# Side-chain swaps in a nanobody against a DUF3108 domain-containing protein

The target was a DUF3108 domain-containing protein from unclassified Candidatus Omnitrophota.

Target sequence: MKIKKFLVTFATVISVLSFPLQNSFADSVAIKGAMKIQRMGGYVIFINYQTHDKWTDSLLFKVHCKFERGEFTFTSSSLNNIEKGWHKTQIVISDVIKKRYGSLREYKIDLYENGVLVDTKKNY

Starting nanobody, numbered sequentially along the chain: QLQLVESGGGLVQAGGSLRLSCTASGSTGDMGWFRQGPGKEREFVAYIFESDGGTYYADSVKGRFTISRDNAKNTLYLQMNSLKSEDTAVYYCAADSPSNPQRWVWGKGTRVTVSS

Predicted structure:
Amino acid sequence: MKIKKFLVTFATVISVLSFPLQNSFADSVAIKGAMKIQRMGGYVIFINYQTHDKWTDSLLFKVHCKFERGEFTFTSSSLNNIEKGWHKTQIVISDVIKKRYGSLREYKIDLYENGVLVDTKKNY
Amino acid sequence: QLQLVESGGGLVQAGGSLRLSCTASGSTGDMGWFRQGPGKEREFVAYIFESDGGTYYADSVKGRFTISRDNAKNTLYLQMNSLKSEDTAVYYCAADSPSNPQRWVWGKGTRVTVSS
Repeated sequence: MKIKKFLVTFATVISVLSFPLQNSFADSVAIKGAMKIQRMGGYVIFINYQTHDKWTDSLLFKVHCKFERGEFTFTSSSLNNIEKGWHKTQIVISDVIKKRYGSLREYKIDLYENGVLVDTKKNY
Repeated sequence: QLQLVESGGGLVQAGGSLRLSCTASGSTGDMGWFRQGPGKEREFVAYIFESDGGTYYADSVKGRFTISRDNAKNTLYLQMNSLKSEDTAVYYCAADSPSNPQRWVWGKGTRVTVSS
């Protein structure tokens, strides 16, 4: 009497929703451009940025400036409760700073979200 | 809600001229023109300050393009002269608003094609 056991193993394939969690470092926010404007004896640096989440908090810009006679880093206030979309912010470089350090030669913009560097744009 | 509607785009030969218009549905602050060429990111073209009417241009268009504003018609203009193939883009009107002065409001854009 041969007993054949049919072992039917159902392999349950659990389809995990594939989110590209490891492929995105700055998908929620990005620097989209900047322009340097001479005004009032100094400069205004306008920064355009885009947010992709419904709400974004704790954004901070650092603008690292190289002048003729030195370097200075300008830090924005914390930007909070930013709705999804295109935004602008500005960094003012006073005429006192321009008088002391000379003309602005180049600048680099760093964007932090929750204290983490998420984007950089260089003026090279 | 502030709405911006551009018009005046079209096909033009190199060396030609176009005037773009942008009508705003309500109060605006600063205003500007941006453009997006094929396969490129949106870039700044021209800016006009609400406070004093001062103007500023991207280097690529300086001397060829003129931004102006007619407050009575609530309309922004871009006069584009000496057009080049590199000026081919969708042109966007942008403004901040009194209710959210740190956010750009955008029009839908108007297409400009410069043929050689």

The structures and binding effects here are predictions, not measurements, and may be mistaken.

## 1. Q102D

Gln102, in the nanobody's CDR3 loop, made a backbone-to-backbone hydrogen bond with target Lys88. Swapping it for aspartate left predicted binding essentially unchanged.

Asp102 kept that bond, which needs no particular side chain, but formed no salt bridge. Nearby, the binder gained a backbone hydrogen bond from Pro101 to target Lys88 and lost the bond from Asn100 to target Glu83. The swap was not kept.

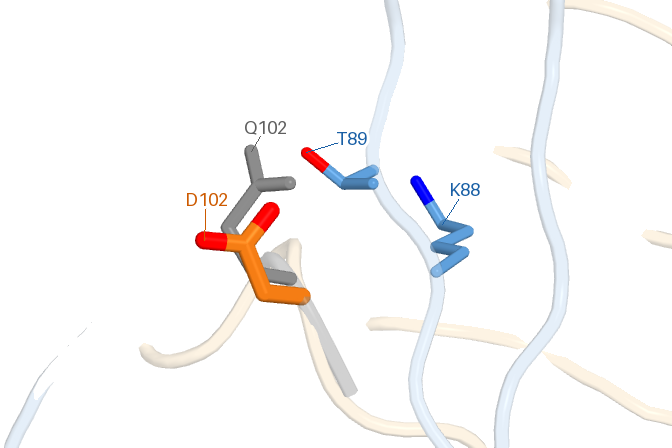
Q102D beside target Lys88 and Thr89, with the old side chain in gray, the new one in orange and target residues in blue. Throughout, dashed lines are the polar contacts of just the one model drawn; the text goes by what most predictions agree on, which may be fewer bonds.

## 2. W104F

Trp104, late in CDR3, lay against target Lys88, hydrogen-bonded to Asn48 and paired its backbone with that of Trp86. With phenylalanine there, predicted binding was reduced.

The variant could not be placed reliably on the target. Phenylalanine is smaller and lacks the indole NH, so lost packing or hydrogen bonding was a plausible cause. Trp104 stayed.

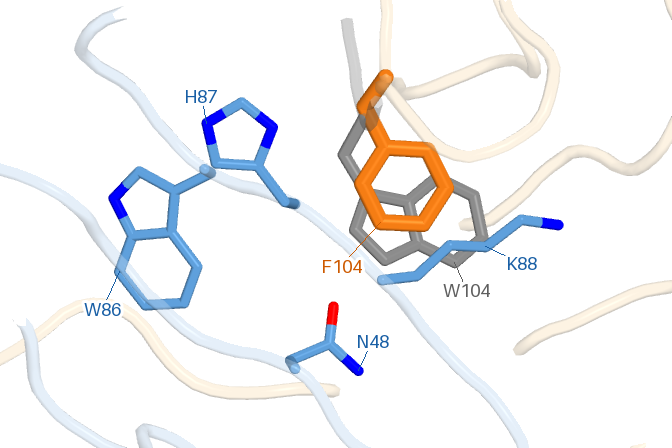
W104F with target Asn48, Trp86, His87 and Lys88.

## 3. Q102Y

This design put tyrosine in place of binder Gln102, the backbone partner of target Lys88. Predicted binding stayed about the same.

Tyr102 held the backbone bond, its ring found no new contact, and binder Asn100 lost its bond to target Glu83. The position appeared to work mainly through its main chain here, and glutamine was retained.

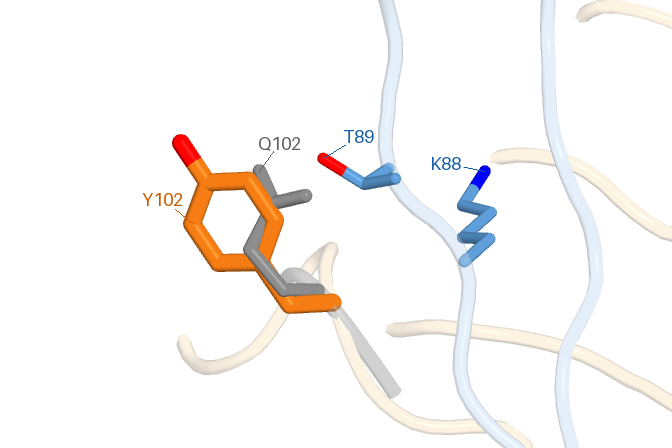
Q102Y near target Lys88 and Thr89.

## 4. D30T

Asp30 in CDR1 formed a salt bridge with target Lys88. Replacing it with neutral threonine made no real difference to predicted binding.

Thr30 only grazed the lysine. Binder Tyr47 moved its hydrogen bond from target Lys88 to Asn48, Pro101 gained a backbone bond to Lys88, Trp104 reached target Phe46, and Asn100 let go of Glu83. The gains may have offset the losses, or binder Asp96 may have been enough to pair with the lysine. The swap was set aside.

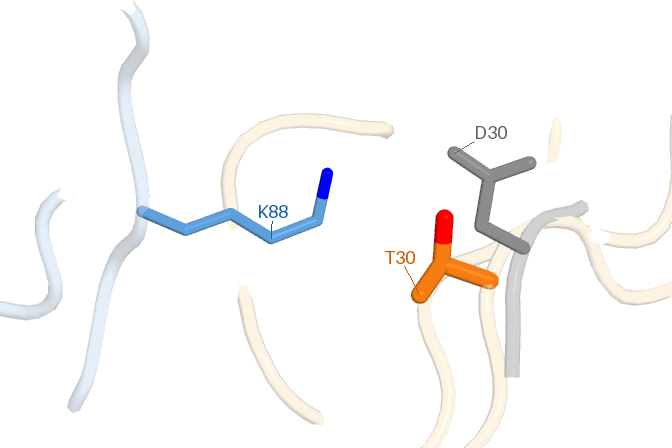
D30T next to target Lys88.

## 5. F49Q

Phe49, at the start of CDR2, rested against target Ile37, Arg39 and Phe46. A swap to glutamine reduced predicted binding.

No trustworthy model of the complex emerged. The isoleucine, the phenylalanine and the arginine's hydrocarbon stem offer a largely nonpolar surface, which probably suited a ring better than a flexible amide. Glutamine was not adopted.

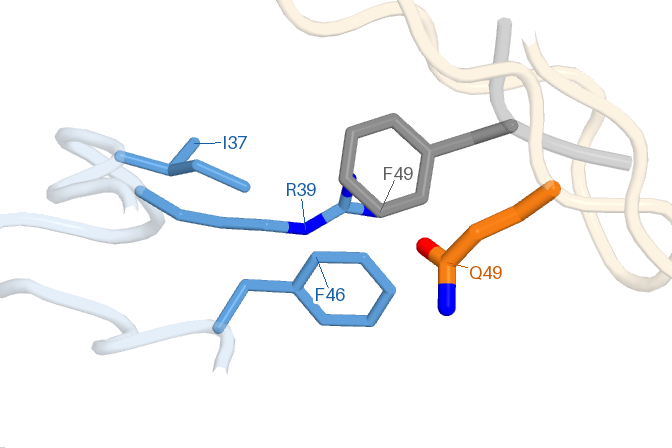
F49Q among target Ile37, Arg39 and Phe46.

## 6. Y56R

Tyr56, on the far side of CDR2, leaned on target Ile37 and was changed to arginine. Predicted binding was reduced.

The new binding geometry was too uncertain to read contacts from. Arginine may have covered the isoleucine less well, and its charge may have been unwelcome near target Arg39. Tyr56 remained.

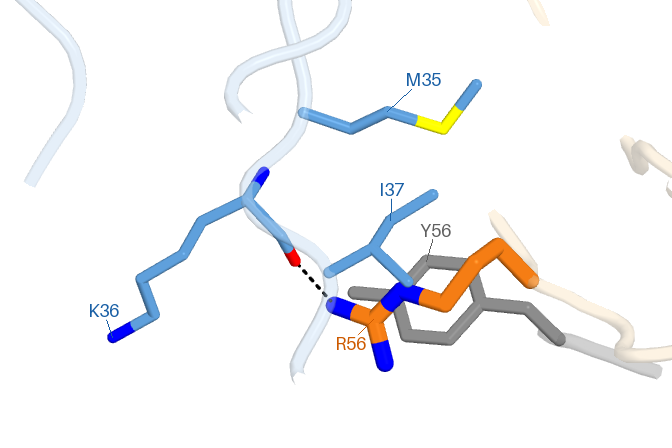
Y56R alongside target Met35, Lys36 and Ile37.

## 7. P101T

Pro101 in CDR3 made only glancing contact with target Lys88. With threonine in its place, predicted binding was unchanged.

Thr101 was just as peripheral, and the bond from binder Asn100 to target Glu83 disappeared. The loop apparently did not depend on proline's rigidity. The starting sequence was still the best design so far.

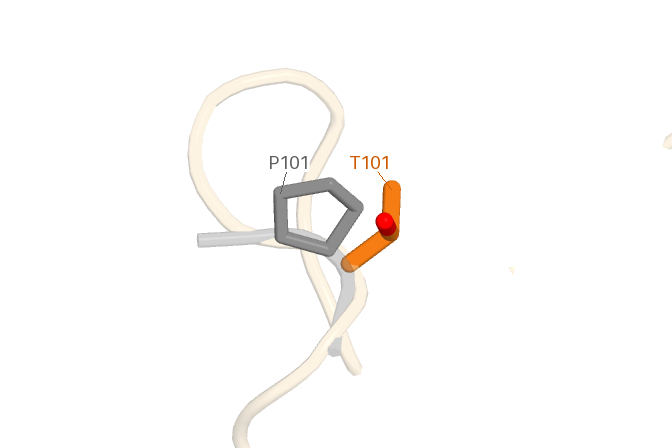
P101T, with no target residue close enough to be drawn.

## 8. D96Q

Asp96, at the base of CDR3, sat against target Lys88 and formed a salt bridge with it. Predicted binding fell when it became glutamine.

This design had no dependable bound arrangement and was dropped. An amide can hydrogen-bond to lysine but cannot balance its charge, which made the missing ion pair a likely explanation.

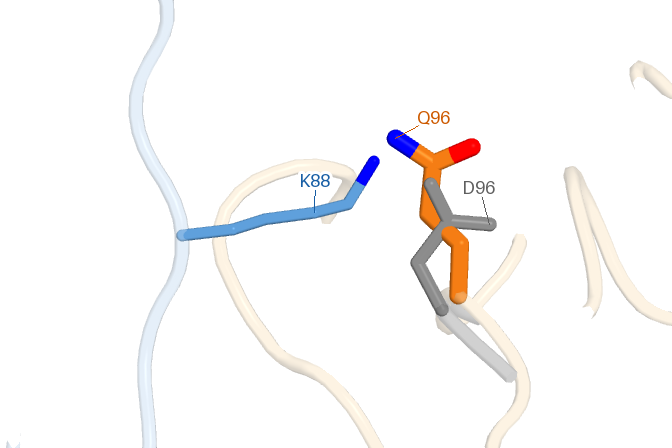
D96Q and target Lys88, with the variant laid onto the earlier design's pose.

## 9. D96E

Binder Asp96, with its salt bridge to target Lys88, was next swapped for glutamate. Predicted binding held level.

Glu96 preserved both packing and salt bridge, although binder Asp30 and Tyr47 lost their polar links to Lys88, and Asn100 its link to target Glu83. Glutamate and glutamine are nearly the same size, so the comparison suggested that charge mattered more than length. Asp96 was retained.

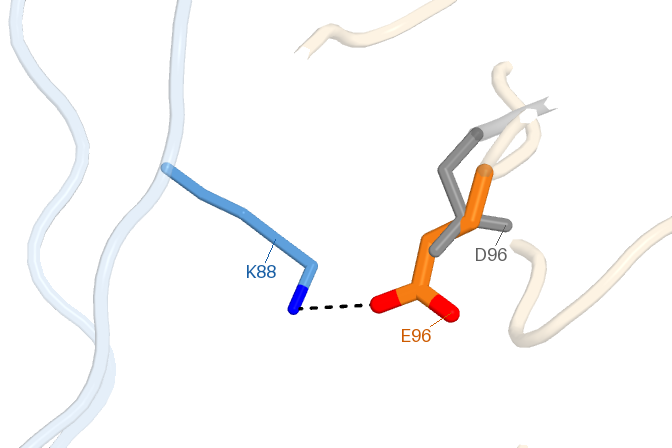
D96E facing target Lys88.

## 10. R103K

Arg103 in CDR3 lay against target Glu83 and His87, with a salt bridge to Glu83 and a hydrogen bond to the backbone of Lys84. Lysine here left predicted binding unchanged.

Lys103 maintained the packing and salt bridge but missed the backbone bond. Either long, positive side chain seemed adequate in this setting, and the best design so far stayed as it was.

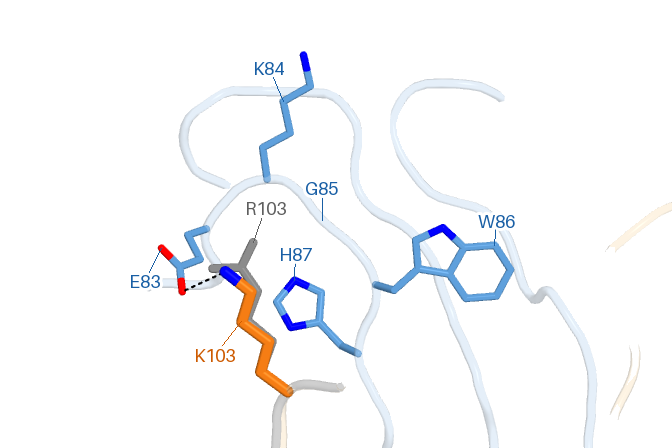
R103K beside the target stretch from Glu83 to His87.

## 11. N100Y

Asn100 in CDR3, which hydrogen-bonded to target Glu83, became tyrosine. Predicted binding neither improved nor declined appreciably.

Tyr100 had no consistent contact with the target. The same hydrogen bond had vanished in several other neutral designs, so it probably contributed little. The swap was not carried forward.

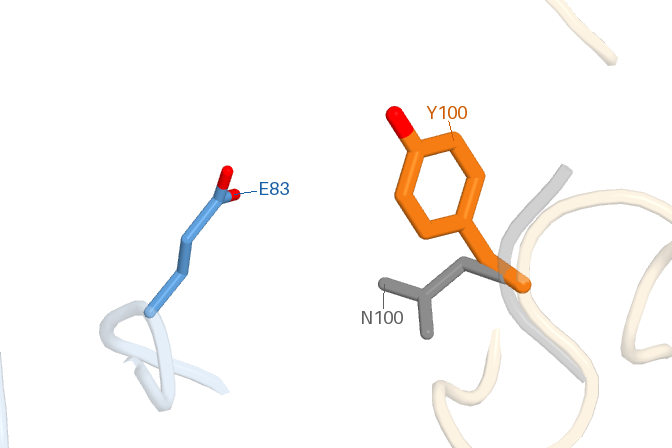
N100Y near target Glu83.

## 12. F49Y

This swap added a hydroxyl to binder Phe49, the ring lying on target Ile37, Arg39 and Phe46. Predicted binding improved, making this the best design so far.

Tyr49 still covered Ile37 and Arg39 and now hydrogen-bonded to target Gln90. It no longer lay on Phe46, which binder Trp104 picked up. Unlike glutamine, tyrosine offered a polar tip without giving up the ring, and that combination likely explained the gain.

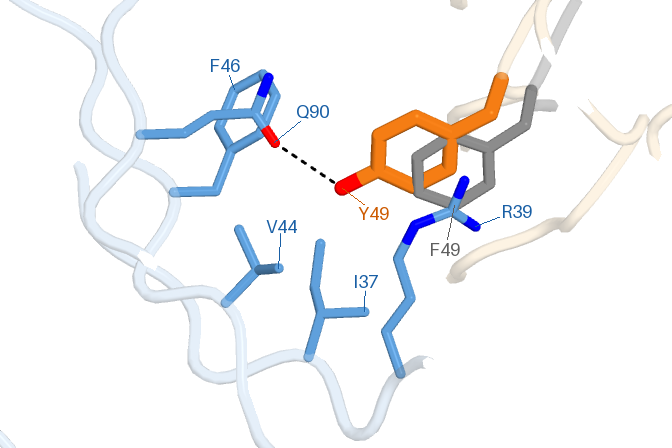
F49Y with target Ile37, Arg39, Val44, Phe46 and Gln90.

## 13. Y47M and R103K

Two swaps were made together on the Tyr49 design. Framework residue Tyr47 had touched target Phe46 and hydrogen-bonded to Lys88, while binder Arg103 had engaged target Glu83, His87 and the Lys84 backbone. The pair improved predicted binding, and both were carried forward.

Met47 stayed against Phe46 without the bond to Lys88. Lys103 reproduced the arginine's contacts and added packing against Glu83. Flexible, nonpolar methionine is a reasonable neighbor for an aromatic ring, but this design alone could not divide the credit.

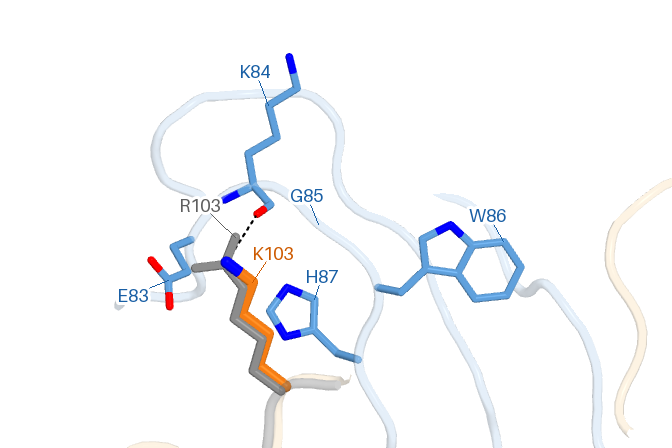
R103K, one of the paired swaps, with target Glu83 through His87.

## 14. K103R

Binder Lys103, in contact with target Glu83, His87 and the Lys84 backbone, was returned to arginine while Met47 stayed. Predicted binding was reduced.

Arg103 made the same kinds of contact with the same residues, so the contacts did not explain the drop. Lysine was kept. Its advantage here, after a tie in design 10, suggested that the preference depended on the surrounding sequence.

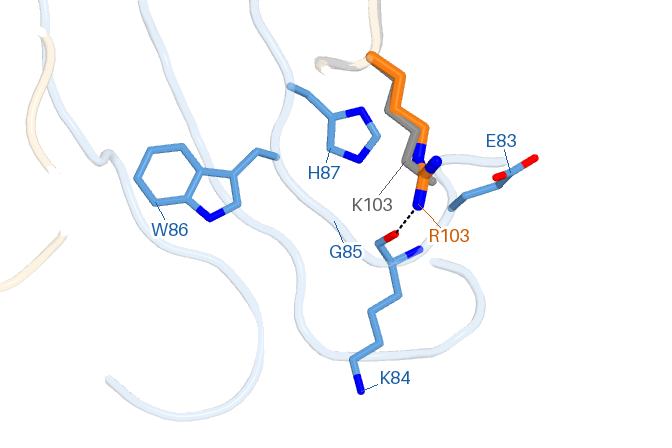
K103R next to target Glu83, Lys84, Gly85, Trp86 and His87.

## 15. S51E and Y56W

In CDR2, Ser51 and Tyr56 both hydrogen-bonded to target Arg39, and Tyr56 also covered Ile37. With glutamate at 51 and tryptophan at 56, predicted binding was greatly reduced.

Glu51 found no lasting partner, despite a charge complementary to the arginine. Trp56 lay against Ile37 and Arg39 without the hydrogen bond. Binder Tyr49 lost its packing on target Gln90, while Gln102 gained a backbone bond to target His87. Disrupted hydrogen bonding around Arg39 was a plausible cause, though neither swap could be blamed individually. Both were discarded.

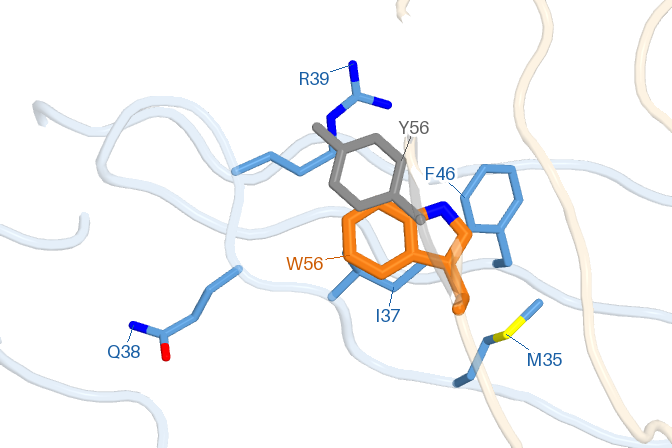
Y56W, one of the paired swaps, with target Met35, Ile37, Gln38, Arg39 and Phe46.

## 16. Y49F

Binder Tyr49 was nestled against target Ile37, Arg39 and Gln90, with a hydrogen bond to the last. Removing its hydroxyl sharply reduced predicted binding.

Phe49 still touched Ile37 and Arg39 but lost Gln90 altogether. This mirrored design 12 and supported the inference that tyrosine's advantage came from reaching that glutamine. Tyr49 stayed.

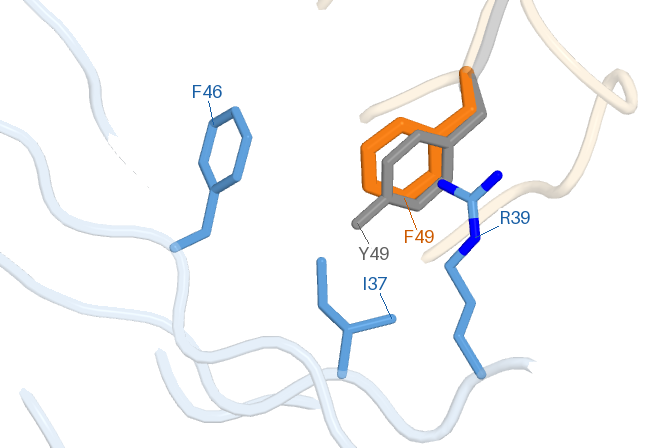
Y49F with target Ile37, Arg39 and Phe46, the old binder laid onto the new pose.

## 17. W104Y

By now binder Trp104 contacted target Phe46, Trp86, His87 and Lys88, with hydrogen bonds to Asn48 and the Trp86 backbone. Predicted binding dropped steeply when tyrosine replaced it.

The variant's position on the target was uncertain. Tyrosine can donate a hydrogen bond, but from a different place on a smaller ring, so the indole's size and geometry probably mattered. The swap was rejected.

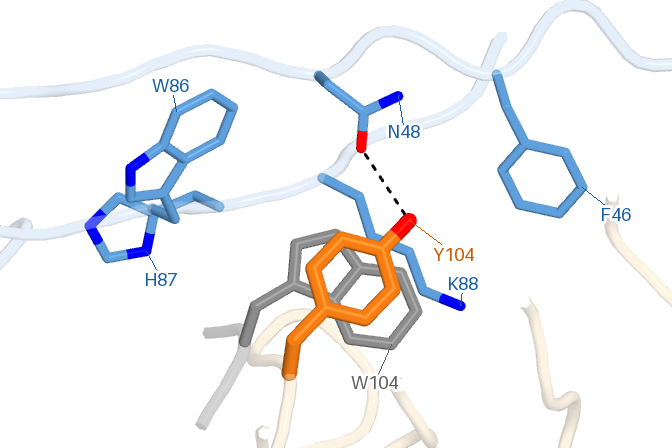
W104Y among target Phe46, Asn48, Trp86, His87 and Lys88.

## 18. Q102D

Binder Gln102 still met target Lys88 only through a backbone hydrogen bond. Aspartate, now alongside Met47, Tyr49 and Lys103, improved predicted binding and was carried forward.

Asp102 kept the backbone bond, packed against Lys88 and formed a salt bridge with it. That apparently outweighed binder Lys103 losing its salt bridge to target Glu83 and its bond to the Lys84 backbone. In design 1 the same swap had made no salt bridge. Removing Tyr47 may have freed the target lysine for a new partner, but no design tested that separately.

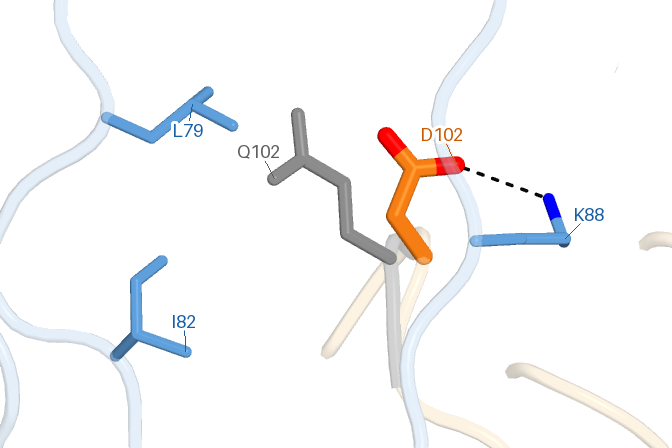
Q102D with target Leu79, Ile82 and Lys88.

## 19. W104F

In the Asp102 design, binder Trp104 retained its packing on target Phe46, Trp86, His87 and Lys88 and its bonds to Asn48 and the Trp86 backbone. A swap to phenylalanine greatly reduced predicted binding.

As in design 2, no reliable complex was obtained. The gains elsewhere seemingly could not make up for losing the indole, and Trp104 was kept.

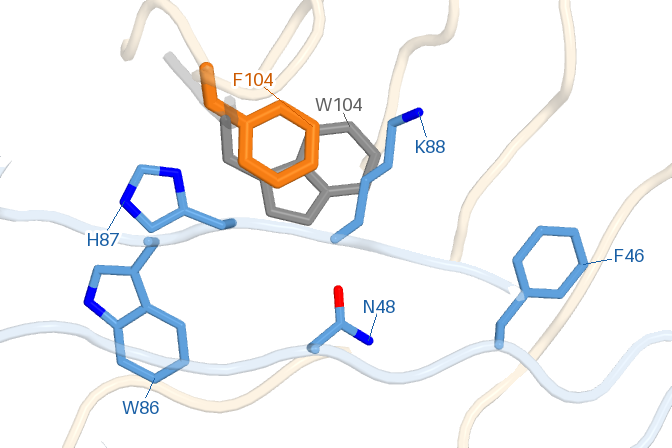
W104F beside target Phe46, Asn48, Trp86, His87 and Lys88.

## What this target wants from a binder

Design 18 ranked highest overall. It carried Y47M, F49Y, Q102D and R103K, and its predicted binding was greatly improved over the start, with a confidently modelled interface.

Final sequence: QLQLVESGGGLVQAGGSLRLSCTASGSTGDMGWFRQGPGKEREFVAMIYESDGGTYYADSVKGRFTISRDNAKNTLYLQMNSLKSEDTAVYYCAADSPSNPDKWVWGKGTRVTVSS

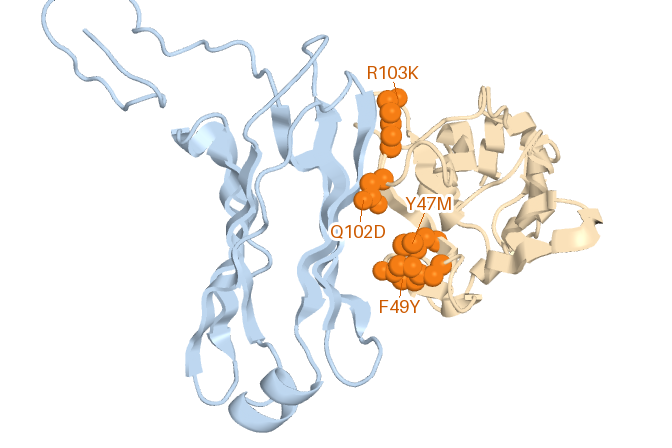
The whole final complex, with the target in pale blue, the binder in pale orange and side chains that differ from the start as orange spheres.

The predictions favored tryptophan at binder position 104, lying across target strand residues Phe46 and Trp86 to Lys88 and hydrogen-bonding to Asn48. They also favored acidic side chains around target Lys88. Binder position 96 accepted aspartate or glutamate, Asp102 helped in the setting where it formed a salt bridge, and Asp30 was dispensable in the starting design.

Around target Ile37 and Arg39, the preference was for aromatic packing combined with hydroxyl groups: binder Tyr49 reaching target Gln90, and Ser51 and Tyr56 bonding to Arg39. Binder Met47 on target Phe46 and Lys103 against Glu83 and His87 were favored together, though only lysine's benefit was isolated. Binder positions 100 and 101 tolerated the swaps tried.

Other modelled contacts went untested. These joined binder Asp52 to target Arg39, Glu41 to Lys32, Phe34 to Asn48, Phe44 to Met35, and Arg42 and Trp106 to Trp86.

The predictions argued against a smaller ring at binder position 104, a neutral amide at 96, loss of the ring or hydroxyl at 49, arginine at 56, and Glu51 combined with Trp56. They also favored retesting neutral swaps after the interface had changed, since Lys103 and Asp102 each helped only in a later background.